# Mutating an antibody Fv against a Linum tenue pectinesterase inhibitor domain-containing protein

Target, a pectinesterase inhibitor domain-containing protein from Linum tenue: MEDLVGVSMKLTARNATRIVKRISRMLITRGAAMDPYCRHALGDCLELYADAKGELNDAAKDVFEYRDCFKANVEVSAAMDSASTCEDGFRERRYRSGHPLAVENEVFFRLTAVLLSFINMLHYN

Starting Fv, numbered sequentially along each chain: VH: QVQLQQSGAELMKPGASVKISCKATGYTSRRNTIEWVKQRPGHGLEWIGEIDTRFGIIHYNEKFKGKATFTADKSSNTAYMQLSSLTSEDSAVYYCARNDLESLSAEFYWGQGTSVTVSS VL: DIKMTQSPSSMYASLGERVTITCKASQDIEDFLNWFQQKPGKSPKTLIYRATNLMDGVPSRFSGSGSGQDYSLTISSLEYEDMGIYYCLQYNKFPYTFGSGTKLEIK

Backbone model:
């Protein structure tokens, strides 16, 4: 079980890193052609996924160094909320579908859900 | 409560470079976009560009590419603009402004301005 | 670049008079327009954001209106403290562009 948690954390953190890089590249290369709402929503998502990277790193320490699965669950749940909050930001700005992060949000949400499932199966003394 | 404090007036010689600072103080979000604006008498206001101080994302007005260079130090919450190869055309008051789009209110909070004078 | 045509360039008005300043954009700017006031020797101050929204602490005699390419700032009853230069700014597309300014003077 610890091996599955480790692999799942690594894949989820790599995915968050790819999303951060993708958002940064979009803002640098296409920001001038975007309306202010789209630029703002992407900027919010950049912050959310940058924070999610930190939360996943902390969760890994809590599982493997401190053996605190409850705290790790809280941290991964906060990271999962980054995908939902990013998605809601686009919907609030009238981007229901076809916005540039729809696939990324769905994939990250599913990865964090799987990771939470594996963490919840861990039992330490 | 957000305040922008700019560096003091500069008297410069042609061909030199100058670096203007803009420090944000007060209650700020972790993400700040700093706009840079030039004002010359009789020429109105011109947007130079912007920098995101957390992630370093920069957009220049094409007119100022090669003239202005933006940097930021997120640990001190300070943005910088360097003007290179100064000429008399660069004599102006330079403003920084914080663009707060977080609440969909594009509020501009302006610094006090920095006067740059390029002597002949 | 989106050109902002601001008018008038200057005006004189009497205390209590209704004042209207206009900005016309060369293309639709989707209400991404701010109005600023600048007094001599001072930094600009934001009055109106997103075309119609009054900044906190700005007197209710100020209002913004318009859509698309045509925008207006109105002062319903002019006061001495309203003297200064007024600018519009579009922030829909880079580069952001200002109107040329309107100098408001009181008779």
């Amino acid at each position: 079980m610890e091996d599955l948690v480790g692999v799942s954390m690594k894949l989820t953190a790599r995915n968050a890193t790819r999303i951060v890089k993708r958002i940064s590249r979009m803002l640098i290369t296409r920001g001038a052609a975007m309306d202010p709402y789209c630029r703002h929503a992407l900027g919010d998502c950049l912050e959310l996924y940058a924070d999610a990277k930190g939360e996943l790193n902390d969760a890994a320490k809590d599982v493997f160094e401190y053996r605190d699965c409850f705290k790790a669950n809280v941290e991964v749940s906060a990271a999962m909320d980054s995908a939902s909050t990013c998605e809601d930001g686009f919907r609030e700005r009238r981007y229901r579908s076809g916005h540039p992060l729809a696939v990324e949000n769905e994939v990250f949400f599913r990865l964090t859900a799987v990771l939470l499932s594996f963490i919840n199966m861990l039992h330490y003394n | 409560q957000v305040q922008l404090q700019q560096s003091g007036a500069e008297l410069m010689k042609p061909g030199a470079s100058v670096k203007i600072s803009c420090k944000a103080t007060g209650y700020t979000s972790r993400r700040n976009t700093i706009e840079w604006v030039k004002q010359r008498p009789g020429h109105g206001l011109e947007w130079i560009g912007e920098i995101d101080t957390r992630f370093g994302i920069i957009h220049y007005n094409e007119k100022f590419k090669g003239k202005a260079t933006f940097t930021a130090d997120k640990s001190s919450n300070t943005a910088y603009m360097q003007l290179s190869s100064l000429t008399s055309e660069d004599s102006a008051v330079y403003y920084c402004a914080r663009n707060d789009l977080e609440s969909l209110s594009a509020e501009f909070y302006w610094g006090q301005g920095t006067s740059v004078t390029v002597s002949s | 670049d989106i050109k902002m045509t601001q008018s008038p360039s200057s005006m004189y008005a009497s205390l209590g008079e209704r004042v209207t300043i206009t900005c016309k954009a060369s293309q639709d700017i989707e209400d991404f327009l701010n109005w600023f006031q600048q007094k001599p020797g001072k930094s600009p101050k934001t009055l109106i954001y997103r075309a119609t929204n009054l900044m906190d602490g700005v007197p209710s005699r100020f209002s913004g209106s318009g859509s698309g390419q045509d925008y207006s700032l109105t002062i319903s009853s002019l006061e001495y403290e309203d003297m200064g230069i007024y600018y519009c700014l579009q922030y829909n597309k880079f580069p952001y562009t200002f109107g040329s300014g309107t100098k408001l003077e009181i008779k």

Every structure and outcome here is a computer prediction, and none comes from a lab measurement.

## 1. Light K93R and light F94Y

This variant is predicted to lose affinity relative to the start. Both CDR-L3 changes are conservative, keeping a positive charge and an aromatic ring. Neither the start nor the mutant has a reliable placement on the target, so contacts can't explain the drop.

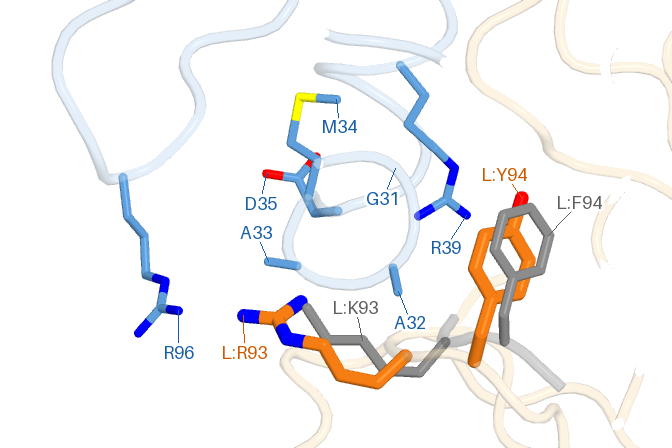
Light K93R and F94Y near target A32, D35 and R39, with old side chains gray, new ones orange and target residues blue. These views use one predicted model apiece and draw its polar contacts as dashes; the discussion ignores those that don't recur across predictions.

## 2. Heavy R54F

With heavy R54F, predicted binding weakens. CDR-H2 trades a flexible, positive side chain for a hydrophobic ring. The charge may be useful, though the docking is too uncertain to assign it a partner.

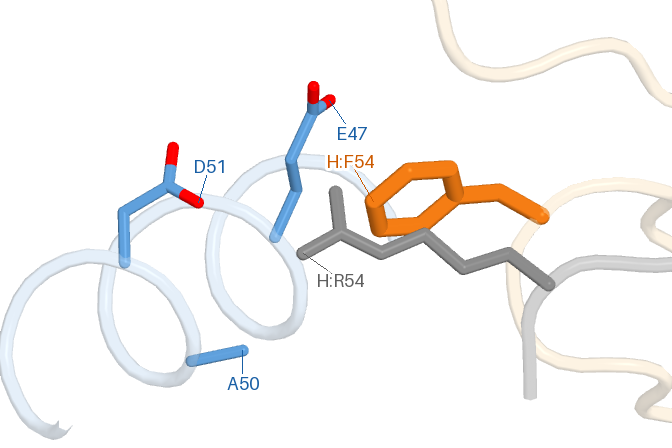
Heavy R54F with target E47, A50 and D51.

## 3. Heavy F55K and light F94L

This pair is a predicted step back from the current lead, which is still the start. CDR-H2 and CDR-L3 each lose an aromatic ring. With two changes and no settled pose, I can't blame either one.

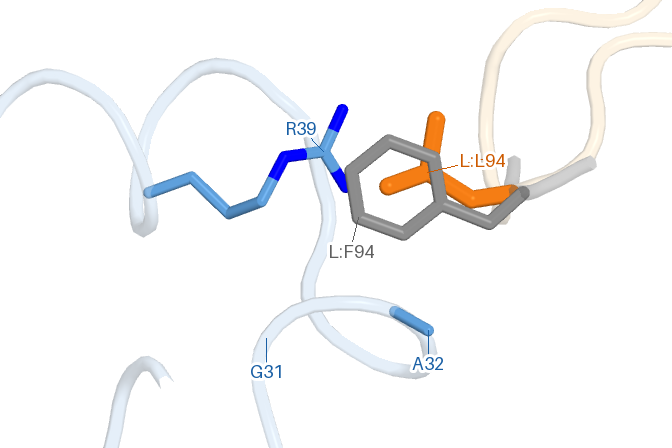
Light F94L with target G31, A32 and R39.

## 4. Heavy L104N and light N92D

The predicted consequence is weaker binding. CDR-H3 swaps a hydrophobic side chain for an amide, and CDR-L3 gains a negative charge. Again there are no dependable contacts to interpret.

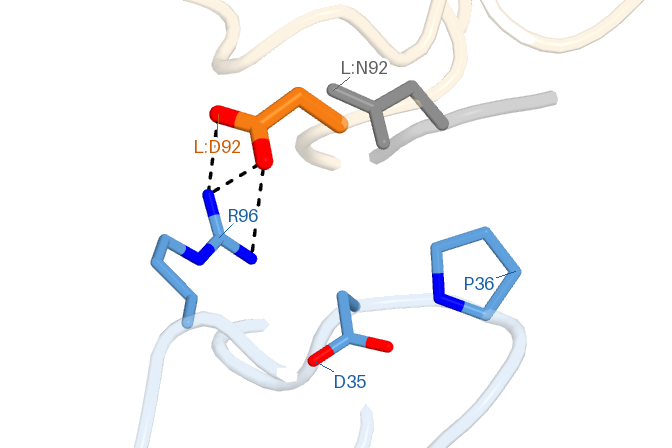
Light N92D with target D35, P36 and R96.

## 5. Heavy R30H

Predicted affinity stays about level with the current lead. Putting a shorter, mostly neutral histidine in CDR-H1 leaves the pose unresolved, so this says little about what the position prefers. The arginine stays.

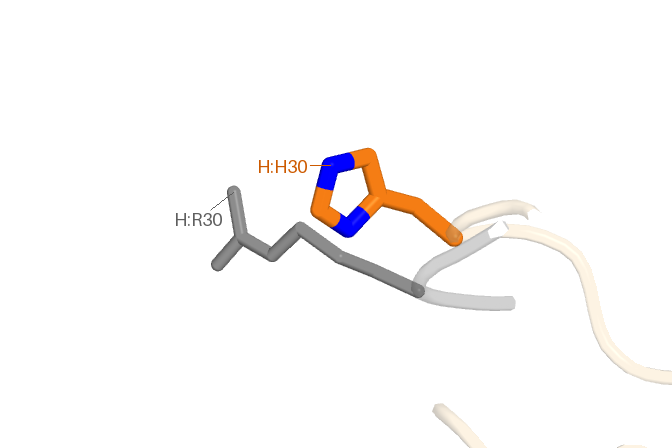
Heavy R30H, with the old binder laid onto the new pose and no target residue near enough to draw.

## 6. Heavy R54N and light F94I

This mutant's modelled grip on the target loosens. Like mutant 2, it removes the charge at heavy 54, but the ring at light 94 goes too. The uncertain pose can't tell us which matters.

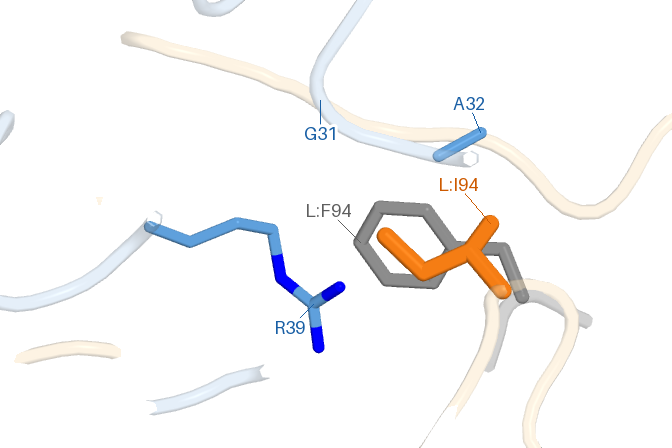
Light F94I with target G31, A32 and R39.

## 7. Heavy E107M and light Y96T

This variant is expected to lose affinity. An acid in CDR-H3 becomes hydrophobic, and a large aromatic in CDR-L3 becomes small and polar. No trustworthy interface emerges to show why that hurts.

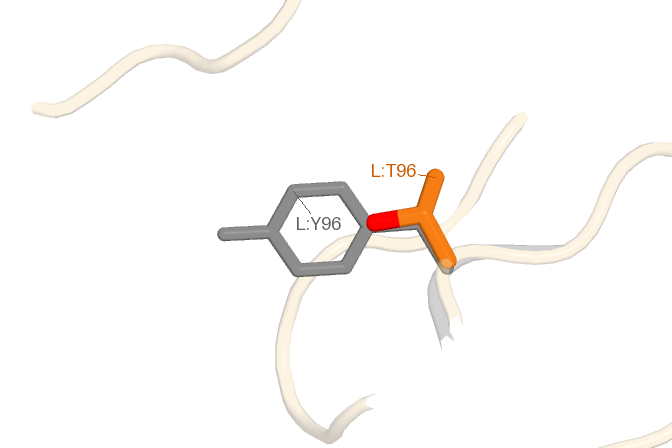
Light Y96T, with the old binder laid onto the new pose and no target residue within drawing range.

## 8. Light R50Y and light F94I

With these two, computed binding weakens. CDR-L2 loses a positive charge, CDR-L3 loses a ring, and the docking stays ambiguous. Every mutant replacing light F94 so far has done worse, but always alongside another mutation. The start remains the current lead.

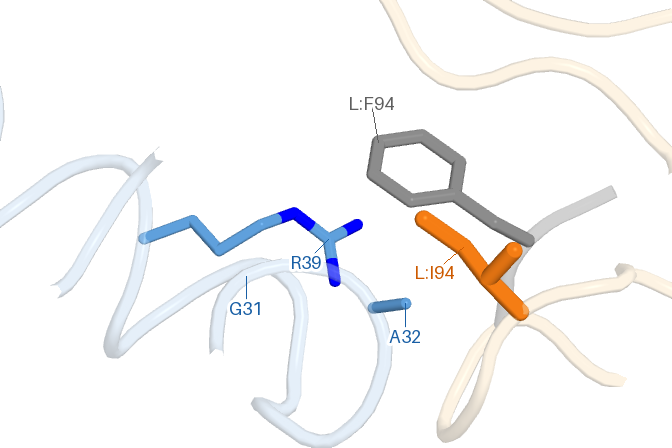
Light F94I with target G31, A32 and R39.

## 9. Heavy H59Y

Heavy H59Y is a large predicted improvement on the current lead. The Fv now settles into a well-defined pose, where this CDR-H2 tyrosine hydrogen-bonds to the backbone of target L27 and rests against target G31, A32 and R39.

Glycine and alanine leave a helix surface exposed enough for a ring to lie close. Tyrosine also reaches farther than histidine, which plausibly lets it cover that patch while its hydroxyl finds the backbone. This mutant becomes the current lead.

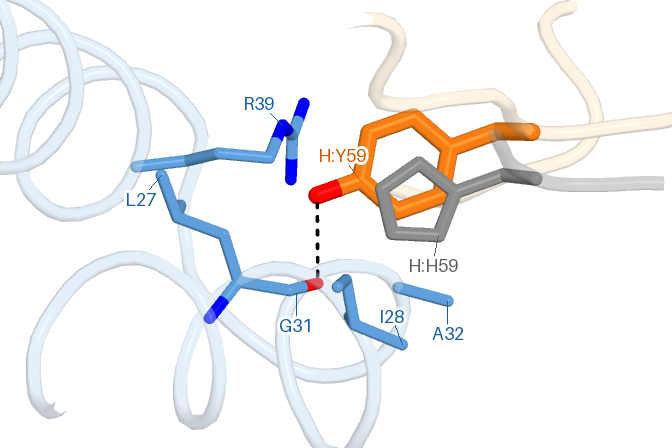
Heavy H59Y with target L27, I28, G31, A32 and R39.

## 10. Light F32V and light F94Y

The result is much weaker predicted binding. In the current lead, light F32 in CDR-L1 sits against target P36 and Y37, while light F94 lies on target A32 and R39. The mutant loses that defined pose.

Valine probably can't replace a ring against proline and tyrosine, and the extra hydroxyl at light 94 may fit poorly. Either could be responsible, and neither is kept.

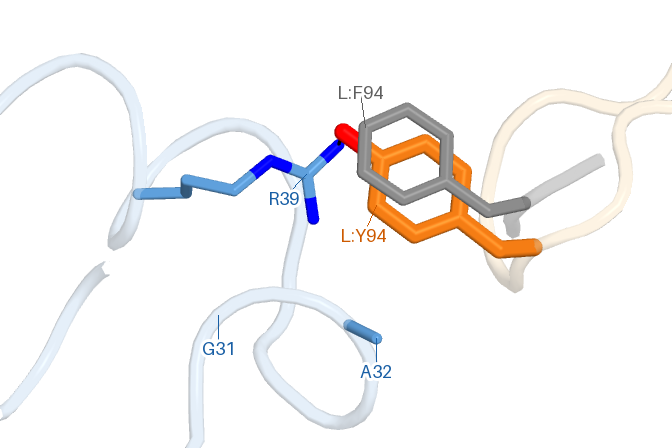
Light F94Y with target G31, A32 and R39.

## 11. Heavy I57Y and heavy Y59F

Predicted affinity falls far below the current lead, and the placement becomes unreliable. Heavy I57 had been touching target L27, where a bulkier tyrosine may crowd the fit. Phenylalanine at heavy 59 keeps the ring but lacks the hydroxyl for bonding to that same leucine's backbone. Both explanations are plausible, and this mutant can't separate them.

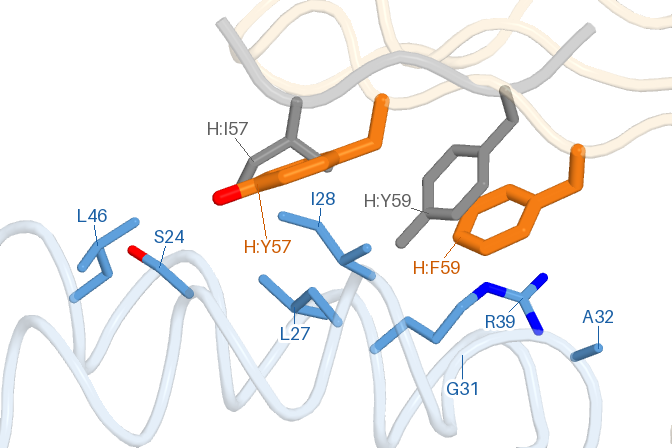
Heavy I57Y and Y59F with target L27, G31, A32 and R39.

## 12. Heavy F55K and heavy E102M

The modelled grip loosens sharply, and no clear pose survives. In the current lead, heavy F55 covers target L46, E47 and A50. Heavy E102 in CDR-H3 contacts and hydrogen-bonds to target H40 and forms a salt bridge with target R93, although it sits uncomfortably near target D44.

Methionine would relieve that repulsion but forfeit the salt bridge. Lysine might seem attractive beside target E47, yet it probably suits the leucine and alanine poorly. The individual costs are unknown, and both mutations are dropped.

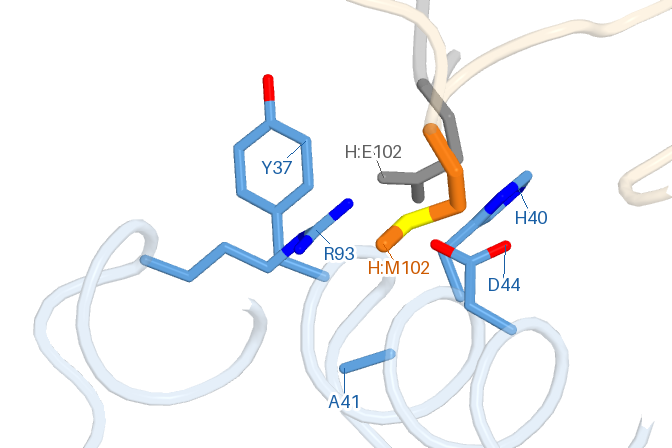
Heavy E102M with target Y37, H40, D44 and R93, the variant laid onto the earlier design's pose.

## 13. Heavy L101Q and light N92M

This variant is predicted to gain a lot of affinity. Heavy L101 simply leaned on target H40, whereas Q101 hydrogen-bonds to it through its own backbone. Light N92 only grazed target M34 and P36, while M92 makes real contact with the proline, a natural partner for a nonpolar side chain.

Elsewhere, heavy L104 comes to rest on target H40. Heavy R30 loses its salt bridge to target E47, and light Y96 its hydrogen bond to target R39. A better fit around the histidine and proline may outweigh those losses, though neither mutation is tested alone. Both go into the current lead.

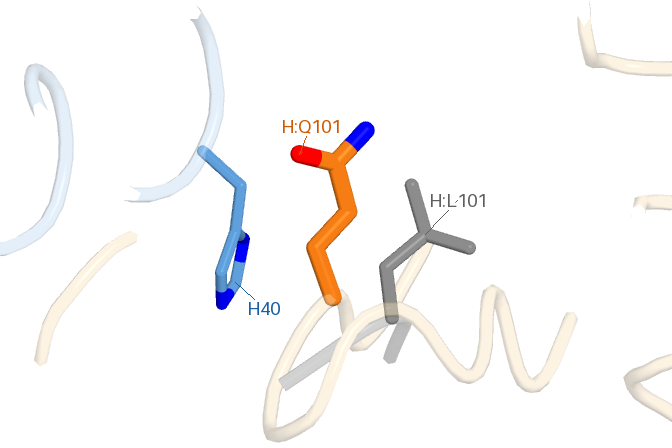
Heavy L101Q with target H40.

## 14. Heavy I57V

With heavy I57V, predicted binding weakens greatly. Isoleucine contacts target L27, but valine, one carbon smaller, meets target I28 instead. Heavy R30 also loses touch with target E47.

That more distant loss suggests a shift in how the heavy chain sits, so isoleucine's exact shape may help position it. The isoleucine stays.

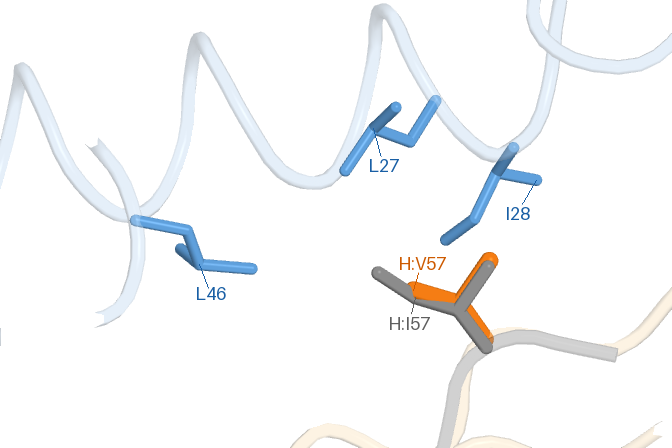
Heavy I57V with target L27, I28 and L46.

## 15. Heavy G56I and light M92F

This pair is a predicted improvement on the current lead. Heavy 56 in CDR-H2 makes no consistent target contact as either glycine or isoleucine. Light 92 stays against target P36, now with an aromatic ring.

Rings often stack well on proline, and replacing glycine could stiffen the loop. The contact partners are unchanged, however, so both ideas are guesses. Both mutations are kept.

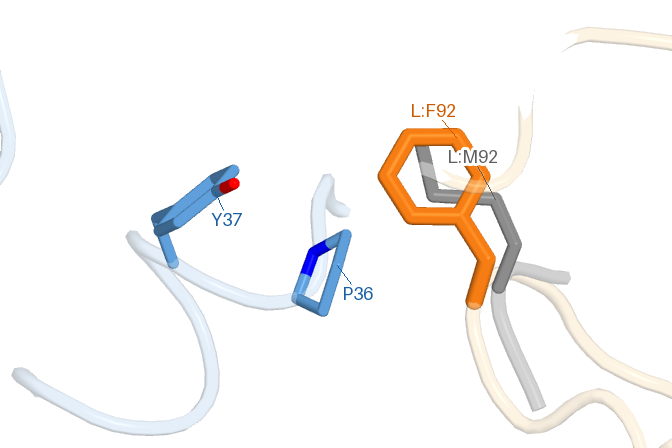
Light M92F with target P36 and Y37.

## The final design

Mutant 15 is the best overall, with a well-defined interface and far better predicted binding than the start. It carries heavy G56I, H59Y and L101Q plus light N92F.

Final sequence: VH: QVQLQQSGAELMKPGASVKISCKATGYTSRRNTIEWVKQRPGHGLEWIGEIDTRFIIIYYNEKFKGKATFTADKSSNTAYMQLSSLTSEDSAVYYCARNDQESLSAEFYWGQGTSVTVSS VL: DIKMTQSPSSMYASLGERVTITCKASQDIEDFLNWFQQKPGKSPKTLIYRATNLMDGVPSRFSGSGSGQDYSLTISSLEYEDMGIYYCLQYFKFPYTFGSGTKLEIK

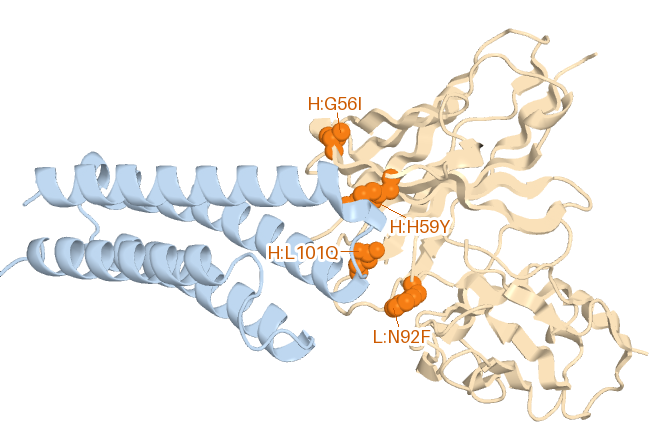
The final complex, with the target pale blue, the binder pale orange and side chains that differ from the start as orange spheres.

## What this target wants

The predictions favor tyrosine at heavy 59, lying over target G31, A32 and R39 and bonding to the L27 backbone, with isoleucine at heavy 57 against that leucine. These two positions have the clearest single-mutation evidence.

The modelled interface also relies on rings: light F32 and F92 at target P36, light F94 at target A32 and R39, and heavy F55 at target L46 and A50. Heavy Q101 and L104 meet target H40, with the leucine also reaching target Y37 and R93.

Charges are complementary. Heavy R31 pairs with target D44, and heavy R54 with target E47 and D51, which may explain why R54F fares worse. Light E30 pairs with target R94 and hydrogen-bonds to target Y37.

The predictions disfavor shrinking heavy I57 or removing the charge at heavy 54. Be wary of replacing light F32 or F94, or heavy F55 or E102, too, although those changes only appear in double mutants.